Engineer: The target is a gamma-glutamylcyclotransferase family protein from a Planctomycetaceae bacterium: MFPHDTPDPARTLIFAYGTLMRGECRHQYLDNQQFLGEALTLPKYRLVNCGTYPGLLDAPESGQSVYGEVWAVSAACKRVLDEVEGVDDKLYEARTVQLGSQFAASPVIAYFYLPDASALPVIDPDWRKFSST

The starting nanobody, numbered sequentially along its chain, is: QVQLQESGGGLVQPGGSLRLSCAASGSLLDLRAVGWYRQPPGKQREWVATITSVGITNYADSVKGRFAISRDNAKNTVYLQMNDLKPEDTAVYYCNAPSRFGHSWGQGTQVTVSS

Computed backbone of the complex, before any changes:
Amino acid sequence: MFPHDTPDPARTLIFAYGTLMRGECRHQYLDNQQFLGEALTLPKYRLVNCGTYPGLLDAPESGQSVYGEVWAVSAACKRVLDEVEGVDDKLYEARTVQLGSQFAASPVIAYFYLPDASALPVIDPDWRKFSST
Amino acid sequence: QVQLQESGGGLVQPGGSLRLSCAASGSLLDLRAVGWYRQPPGKQREWVATITSVGITNYADSVKGRFAISRDNAKNTVYLQMNDLKPEDTAVYYCNAPSRFGHSWGQGTQVTVSS
Repeated sequence: MFPHDTPDPARTLIFAYGTLMRGECRHQYLDNQQFLGEALTLPKYRLVNCGTYPGLLDAPESGQSVYGEVWAVSAACKRVLDEVEGVDDKLYEARTVQLGSQFAASPVIAYFYLPDASALPVIDPDWRKFSST
Repeated sequence: QVQLQESGGGLVQPGGSLRLSCAASGSLLDLRAVGWYRQPPGKQREWVATITSVGITNYADSVKGRFAISRDNAKNTVYLQMNDLKPEDTAVYYCNAPSRFGHSWGQGTQVTVSS
């Protein structure tokens, strides 16, 4: 079997757009994982301020391109990320995000905010601008 | 590390109400979210409701409109107000929070809805 004929089931591509990015407060959860590059989403999303961390939302009609990083993570890391992002608590949902450039054809997972965000402030689609101020 | 302890369960008739408490041993403000879960007899544990650090709530469809989750940061406590209780709400109820090591489940508090 050629290694490139099937995806490696032990590795998942994660789009980090908030506290998991390099230089951000929860980046340690990506320790020993592989950084693949910076990316922008297609202009179909929106960031909101959820307190001390951002939330990613669908915004298909009036969205923006959200800045982030793509990381290849092991199955063990993916399980930790699901736990700390509260997937079982319905805080975030792990699902595919549409990225541009070198990742446009890749199945990349992001953590989408699940609670009702209608009262939360919309913020710049680059979390680094908010977290650096 | 913040630990969470459930209380307030009991026996109630159908249509009745109970309020569960989830007391934190440390600052509740250190948690991004706190959730309530339940394990009905002979079934797997299921998610019930979540409240975020800024007070945004989310509910399972089976309890929406009947249950209300709230938090009191000064008392380091999260509450689950359960109204219009039904026999299918009978379960051991747990509170927990996201953690890198998964959920750490305590003993829970028993709620029994029976005539």

Analyst: Every structure and effect on binding here comes from a computed prediction, not a measurement.

Engineer: The binder's Val54, in CDR2, rests against the target's Cys50. What does V54M do?

Analyst: Predicted binding is essentially unchanged. The longer methionine also reaches target Gly51, apparently to little benefit, so the starting design remains the running best.

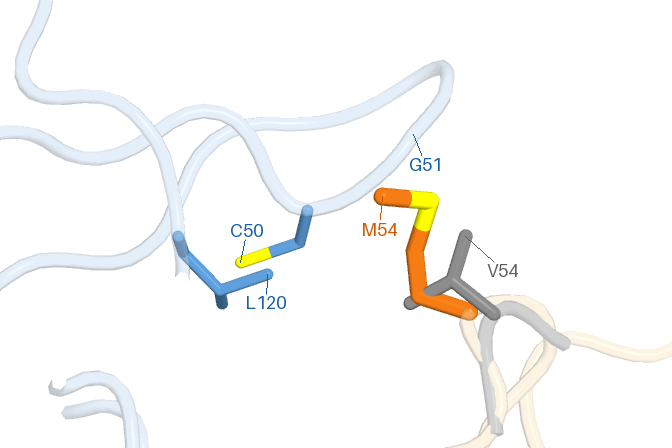
V54M near Cys50, Gly51 and Leu120, with the old side chain gray, the new one orange and target residues blue. Each close-up shows one of several predicted models, with close polar atoms joined by dashes; the text follows the consensus of the predictions, so the two can differ.

Engineer: What about P98L in CDR3, where the proline lies against target Gly86 and Asp89?

Analyst: That is a better predicted binder and becomes the running best. Leu98 settles on target Val84, plausibly a good hydrophobic match. Nearby contacts shift too: binder Tyr37 gains a hydrogen bond to the target's Asp88 backbone and His103 meets target Glu83, while binder Arg32 loses its bond to Thr19.

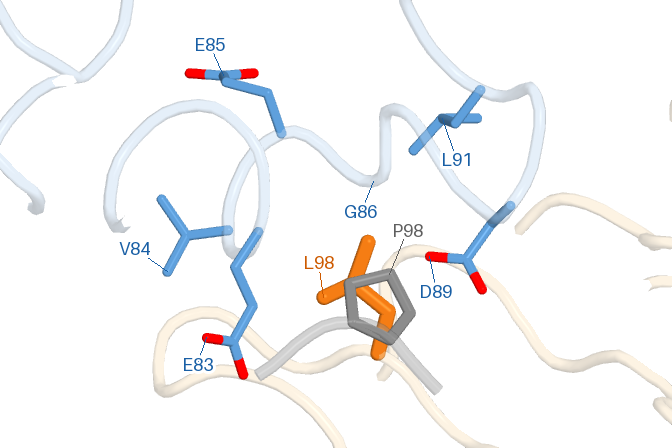
P98L beside target Val84, Gly86 and Asp89.

Engineer: Suppose we combine L98Y+R100Q. Leu98 touches target Val84, and Arg100 lies against target Arg26 while its backbone hydrogen-bonds to Tyr29.

Analyst: Predicted binding is far weaker, with no reliable placement of the nanobody, so both are dropped. Tyrosine may be too bulky beside Val84, but its effect cannot be separated from the glutamine's.

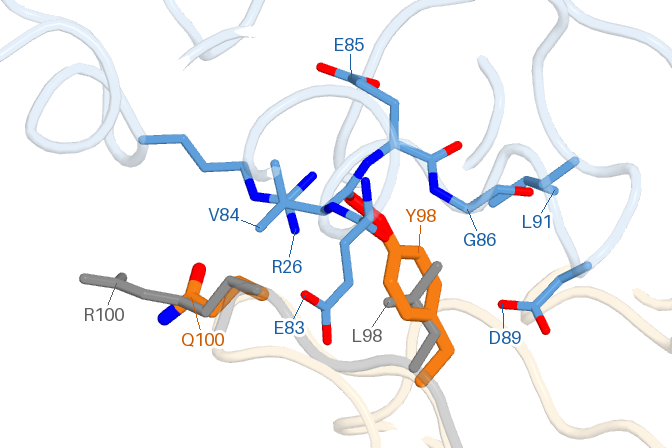
L98Y+R100Q with target Arg26, Val84 and Asp89.

Engineer: Ser53 in CDR2 only grazes the target's Cys50 and Tyr53. How does S53Y fare?

Analyst: It performs about the same in silico, and we keep serine. The new ring contacts target Gly51, Thr52 and Tyr53, and the binder's own Thr52 meets target Leu91. More contact evidently need not improve a design.

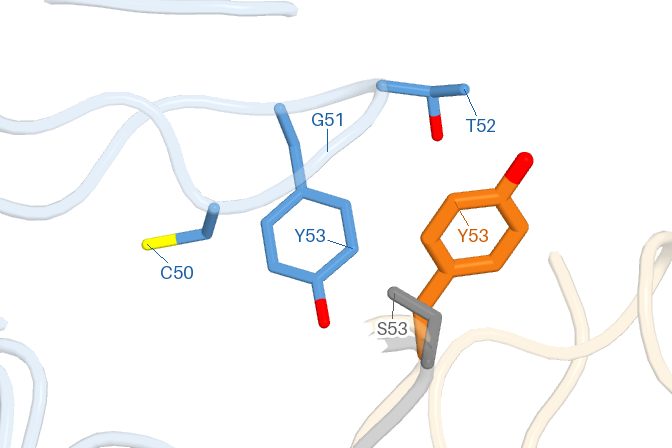
S53Y alongside target Gly51, Thr52 and Tyr53.

Engineer: And F101L, at a CDR3 phenylalanine that just brushes target Tyr29?

Analyst: No real change in affinity is expected, so Phe101 stays. Leucine is just as peripheral, which suggests that the aromatic ring contributes little.

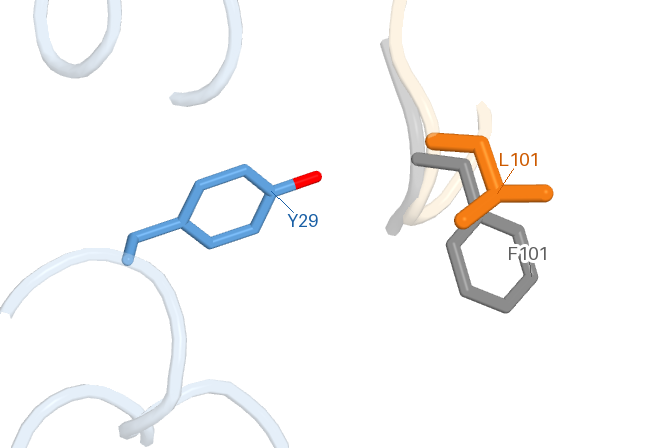
F101L near target Tyr29.

Engineer: What happens with L98T, replacing the leucine that sits on target Val84?

Analyst: It is predicted to bind much more weakly, and its docking becomes uncertain. Threonine is shorter, more polar and branched close to the backbone, so it probably cannot reproduce leucine's fit. Leu98 stays.

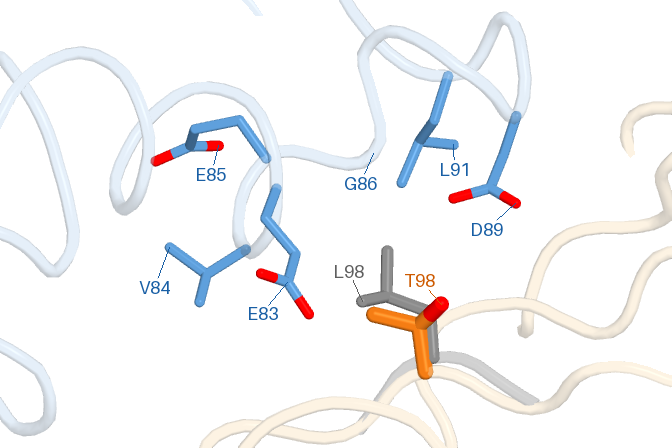
L98T overlaid on the earlier pose, near target Val84 and Gly86.

Engineer: S53G removes the side chain of the serine skimming target Cys50 and Tyr53. What follows?

Analyst: Predicted binding holds level, and the running best stands. Glycine makes no consistent target contact. With glycine, serine and tyrosine all comparable, this position seems permissive.

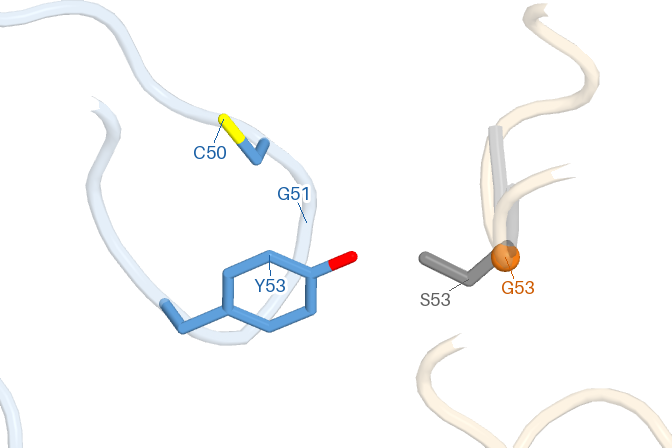
S53G near target Cys50, Gly51 and Tyr53.

Engineer: Consider R32L+R100L. Arg32 in CDR1 sits near target Arg26, forms a salt bridge with Glu85, bonds to Val84's backbone, and meets Tyr53 through packing and its own backbone. Arg100 touches target Arg26 and bonds to Tyr29.

Analyst: The pair outperforms the running best in silico and replaces it. Leu32 keeps the Tyr53 contacts but gives up Glu85 and Val84, while Leu100 retains the arginine's contacts. Removing positive charge around target Arg26 probably outweighs the lost salt bridge, though neither mutation can be credited alone.

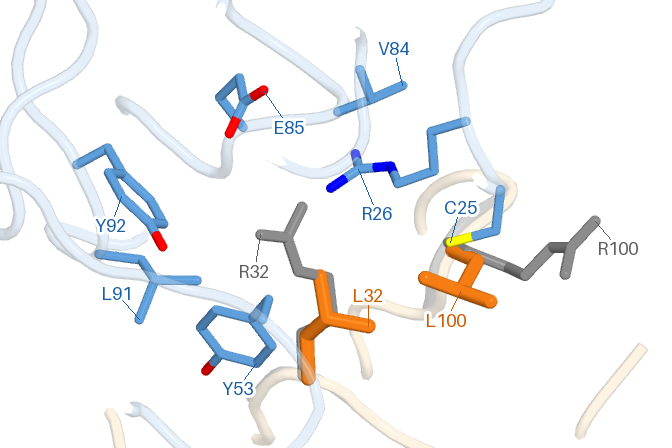
R32L+R100L with target Arg26, Tyr53 and Glu85.

Engineer: How about L32D+A33L+T52V+V54M? Leu32 engages target Tyr53, Ala33 touches Leu91, and Val54 touches Cys50. Binder Thr52 lightly brushes target Tyr53, Leu91, Tyr113 and Pro115.

Analyst: Together they are expected to enhance affinity, and all are carried forward. Asp32 adds a salt bridge to target Arg26 while holding Tyr53. Leu33 covers target Asp89 and Leu91, Val52 also presses on Leu91, and Met54 spans Cys50, Gly51 and Leu120. Binder Ile56 additionally reaches target Asp116, and binder Asn96 hydrogen-bonds to Asp89. Complementary charge and fuller hydrophobic packing are plausible causes, but the shares are unknown, and V54M alone was neutral earlier.

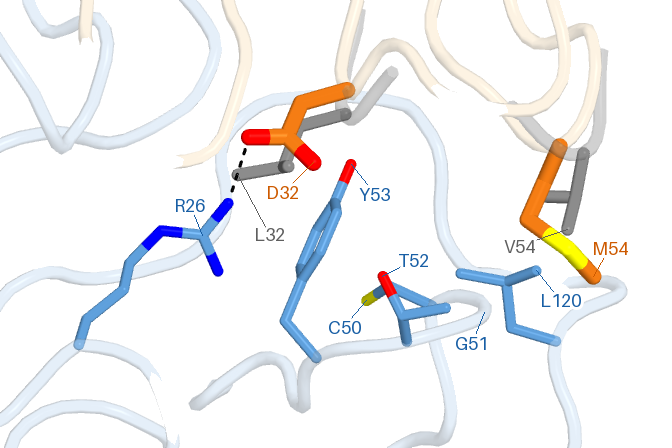
L32D and V54M with target Arg26, Tyr53, Cys50 and Leu120.

Engineer: Now take I56N+L98E+S99G+G102W. Ile56 lies on target Pro115, Asp116 and Leu120, and Leu98 on Val84. Ser99 is in faint contact with target Arg26, as Gly102 is with Tyr29 and Val84.

Analyst: This is a far poorer predicted binder, with no dependable bound arrangement, and nothing is kept. Two hydrophobic contact residues turn polar, and Glu98 would bring negative charge to an acidic stretch of the target. Either could hurt, as could the other mutations.

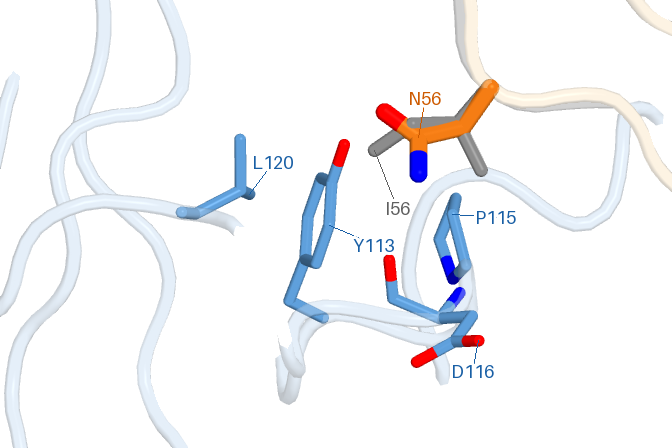
I56N overlaid on the earlier pose, near target Pro115, Asp116 and Leu120.

Engineer: Asn58 in CDR2 hardly reaches target Lys90. What comes of N58S?

Analyst: Predicted binding is stronger, making this the running best. Ser58 only skims target Pro115, so the contacts do not explain the gain.

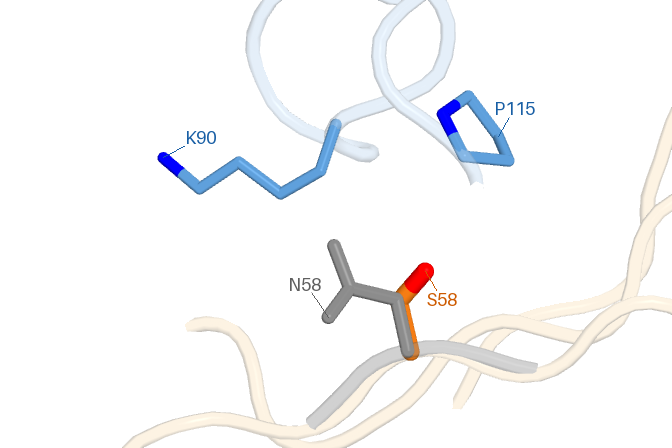
N58S near target Lys90 and Pro115.

Engineer: What of L33K+N96E? Leu33 covers target Asp89 and Leu91, and Asn96 in CDR3 hydrogen-bonds to that aspartate.

Analyst: The design underperforms badly in silico, yields no trustworthy complex and is set aside. Glu96 would probably repel Asp89. Lys33 might pair with that aspartate, but it would also put a charge against hydrophobic Leu91. Either mutation could be responsible.

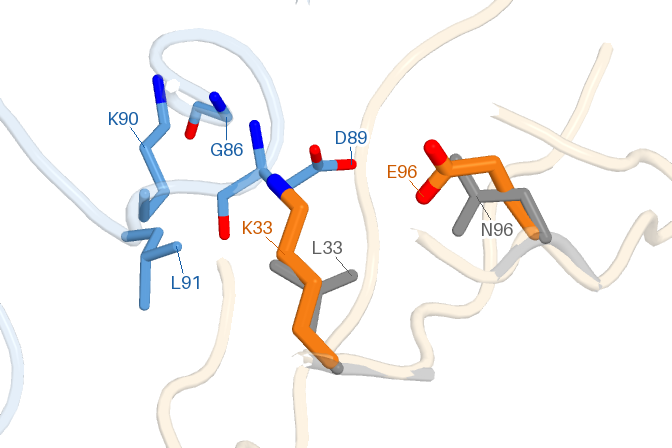
L33K+N96E overlaid on the earlier pose, near target Asp89 and Leu91.

Engineer: With L33A+V52N, both original residues contact target Leu91, and Leu33 touches Asp89 as well. How does that go?

Analyst: It is expected to reduce affinity sharply, so the running best is unchanged. Asn52 still touches Leu91 and gains a hydrogen bond to target Tyr113, but Ala33 has no lasting contact. Binder Met54 loses target Gly51, Asn96 loses Asp89, and Leu100 loses Cys25. The new bond apparently cannot offset thinner hydrophobic cover on Leu91. Earlier designs accommodated Ala33, so the combination may matter.

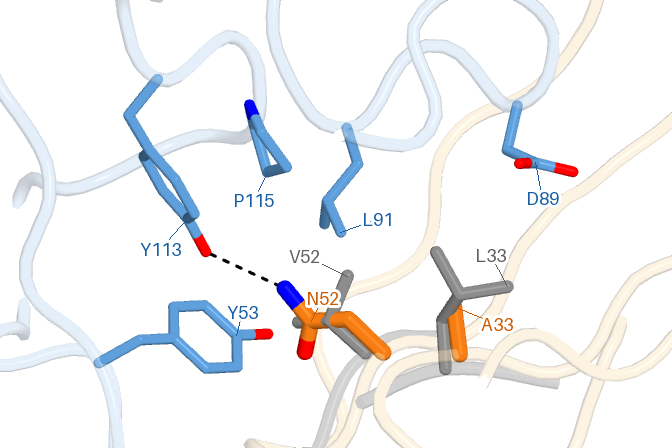
L33A+V52N with target Asp89, Leu91 and Tyr113.

Engineer: Where does S58D+L98Y land? Ser58 grazes target Pro115, and Leu98 rests on Val84.

Analyst: Its predicted binding is much weaker, with no clear docking position, and neither mutation is retained. Both designs containing Tyr98 fare poorly, which fits crowding at Val84, but each carries another mutation, so that remains a suspicion.

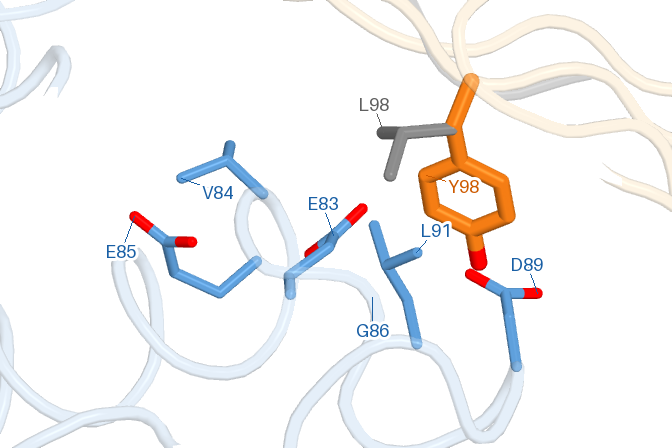
L98Y overlaid on the earlier pose, near target Val84 and Asp89.

Engineer: What does S99N do to the CDR3 serine at the fringe of target Arg26?

Analyst: It is predicted to bind about as tightly, and Ser99 remains. Asparagine makes the same glancing contact, so this polar swap probably alters little.

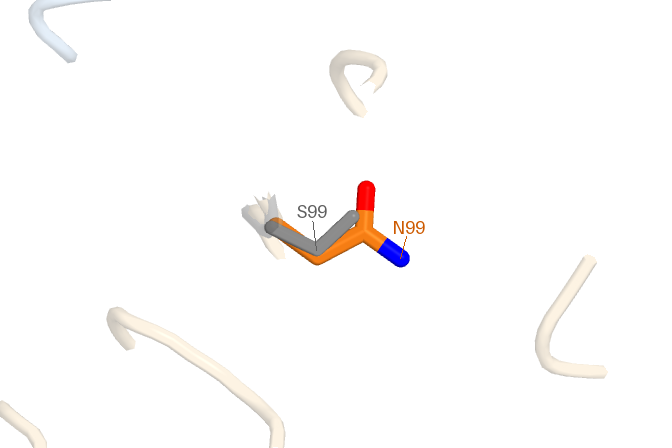
S99N, with no target residue close enough to be drawn.

Engineer: And L33D, changing the leucine against target Asp89 and Leu91?

Analyst: Predicted binding is far weaker, and no convincing pose emerges. Aspartate likely both repels Asp89 and takes hydrophobic cover from Leu91. Acidic residues at neighboring binder positions 32 and 33 face very different partners. Leu33 is kept.

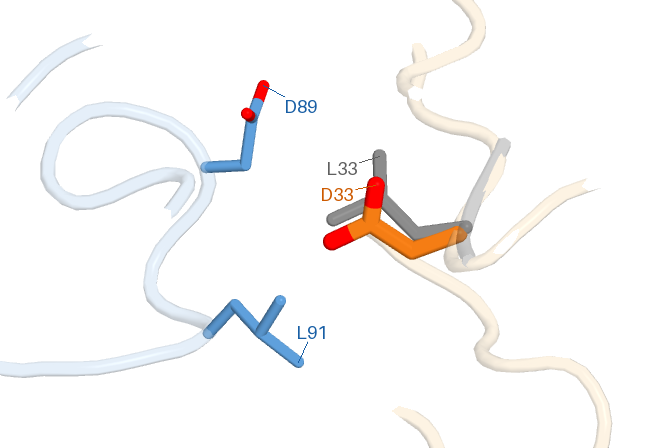
L33D overlaid on the earlier pose, beside target Asp89 and Leu91.

Engineer: Which design is best overall?

Analyst: The one carrying R32D+A33L+T52V+V54M+N58S+P98L+R100L. It is a far better predicted binder than the start, with a confidently modelled interface.

Its sequence is: QVQLQESGGGLVQPGGSLRLSCAASGSLLDLDLVGWYRQPPGKQREWVATIVSMGITSYADSVKGRFAISRDNAKNTVYLQMNDLKPEDTAVYYCNALSLFGHSWGQGTQVTVSS

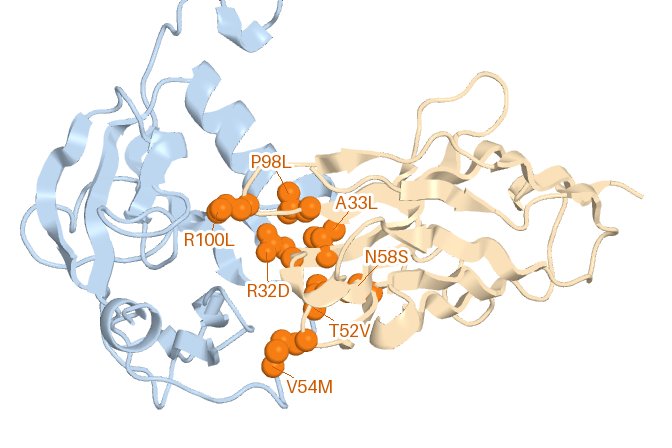
The whole final complex, with the target pale blue, the binder pale orange and the mutated side chains as orange spheres.

Engineer: What does this target want from a binder?

Analyst: The predictions favor hydrophobic packing around a hydrogen-bonded center. Target Asp89 is that center, bonded through its side chain or backbone by binder Tyr37, Thr50, Asn96 and His103, with Trp47 lying against it.

Around it, they favor leucine at binder position 98 for target Val84, the best-supported single contact, and Leu33 with Val52 for target Leu91. Binder Met54 and Ile56 cover the target's Cys50, Pro115 and Leu120. Near target Arg26, they favor Asp32 and an uncharged Leu100 over arginines, though those mutations came in groups. Ser58 is preferred to asparagine for unclear reasons, while positions 53, 99 and 101 tolerate the swaps tried.

The clearest things to avoid are threonine at binder position 98 and aspartate at 33. With less certainty, the predictions also disfavor bulk or charge at 98, lysine at 33, glutamate at 96, and asparagine in place of the hydrophobic residues at 52 and 56.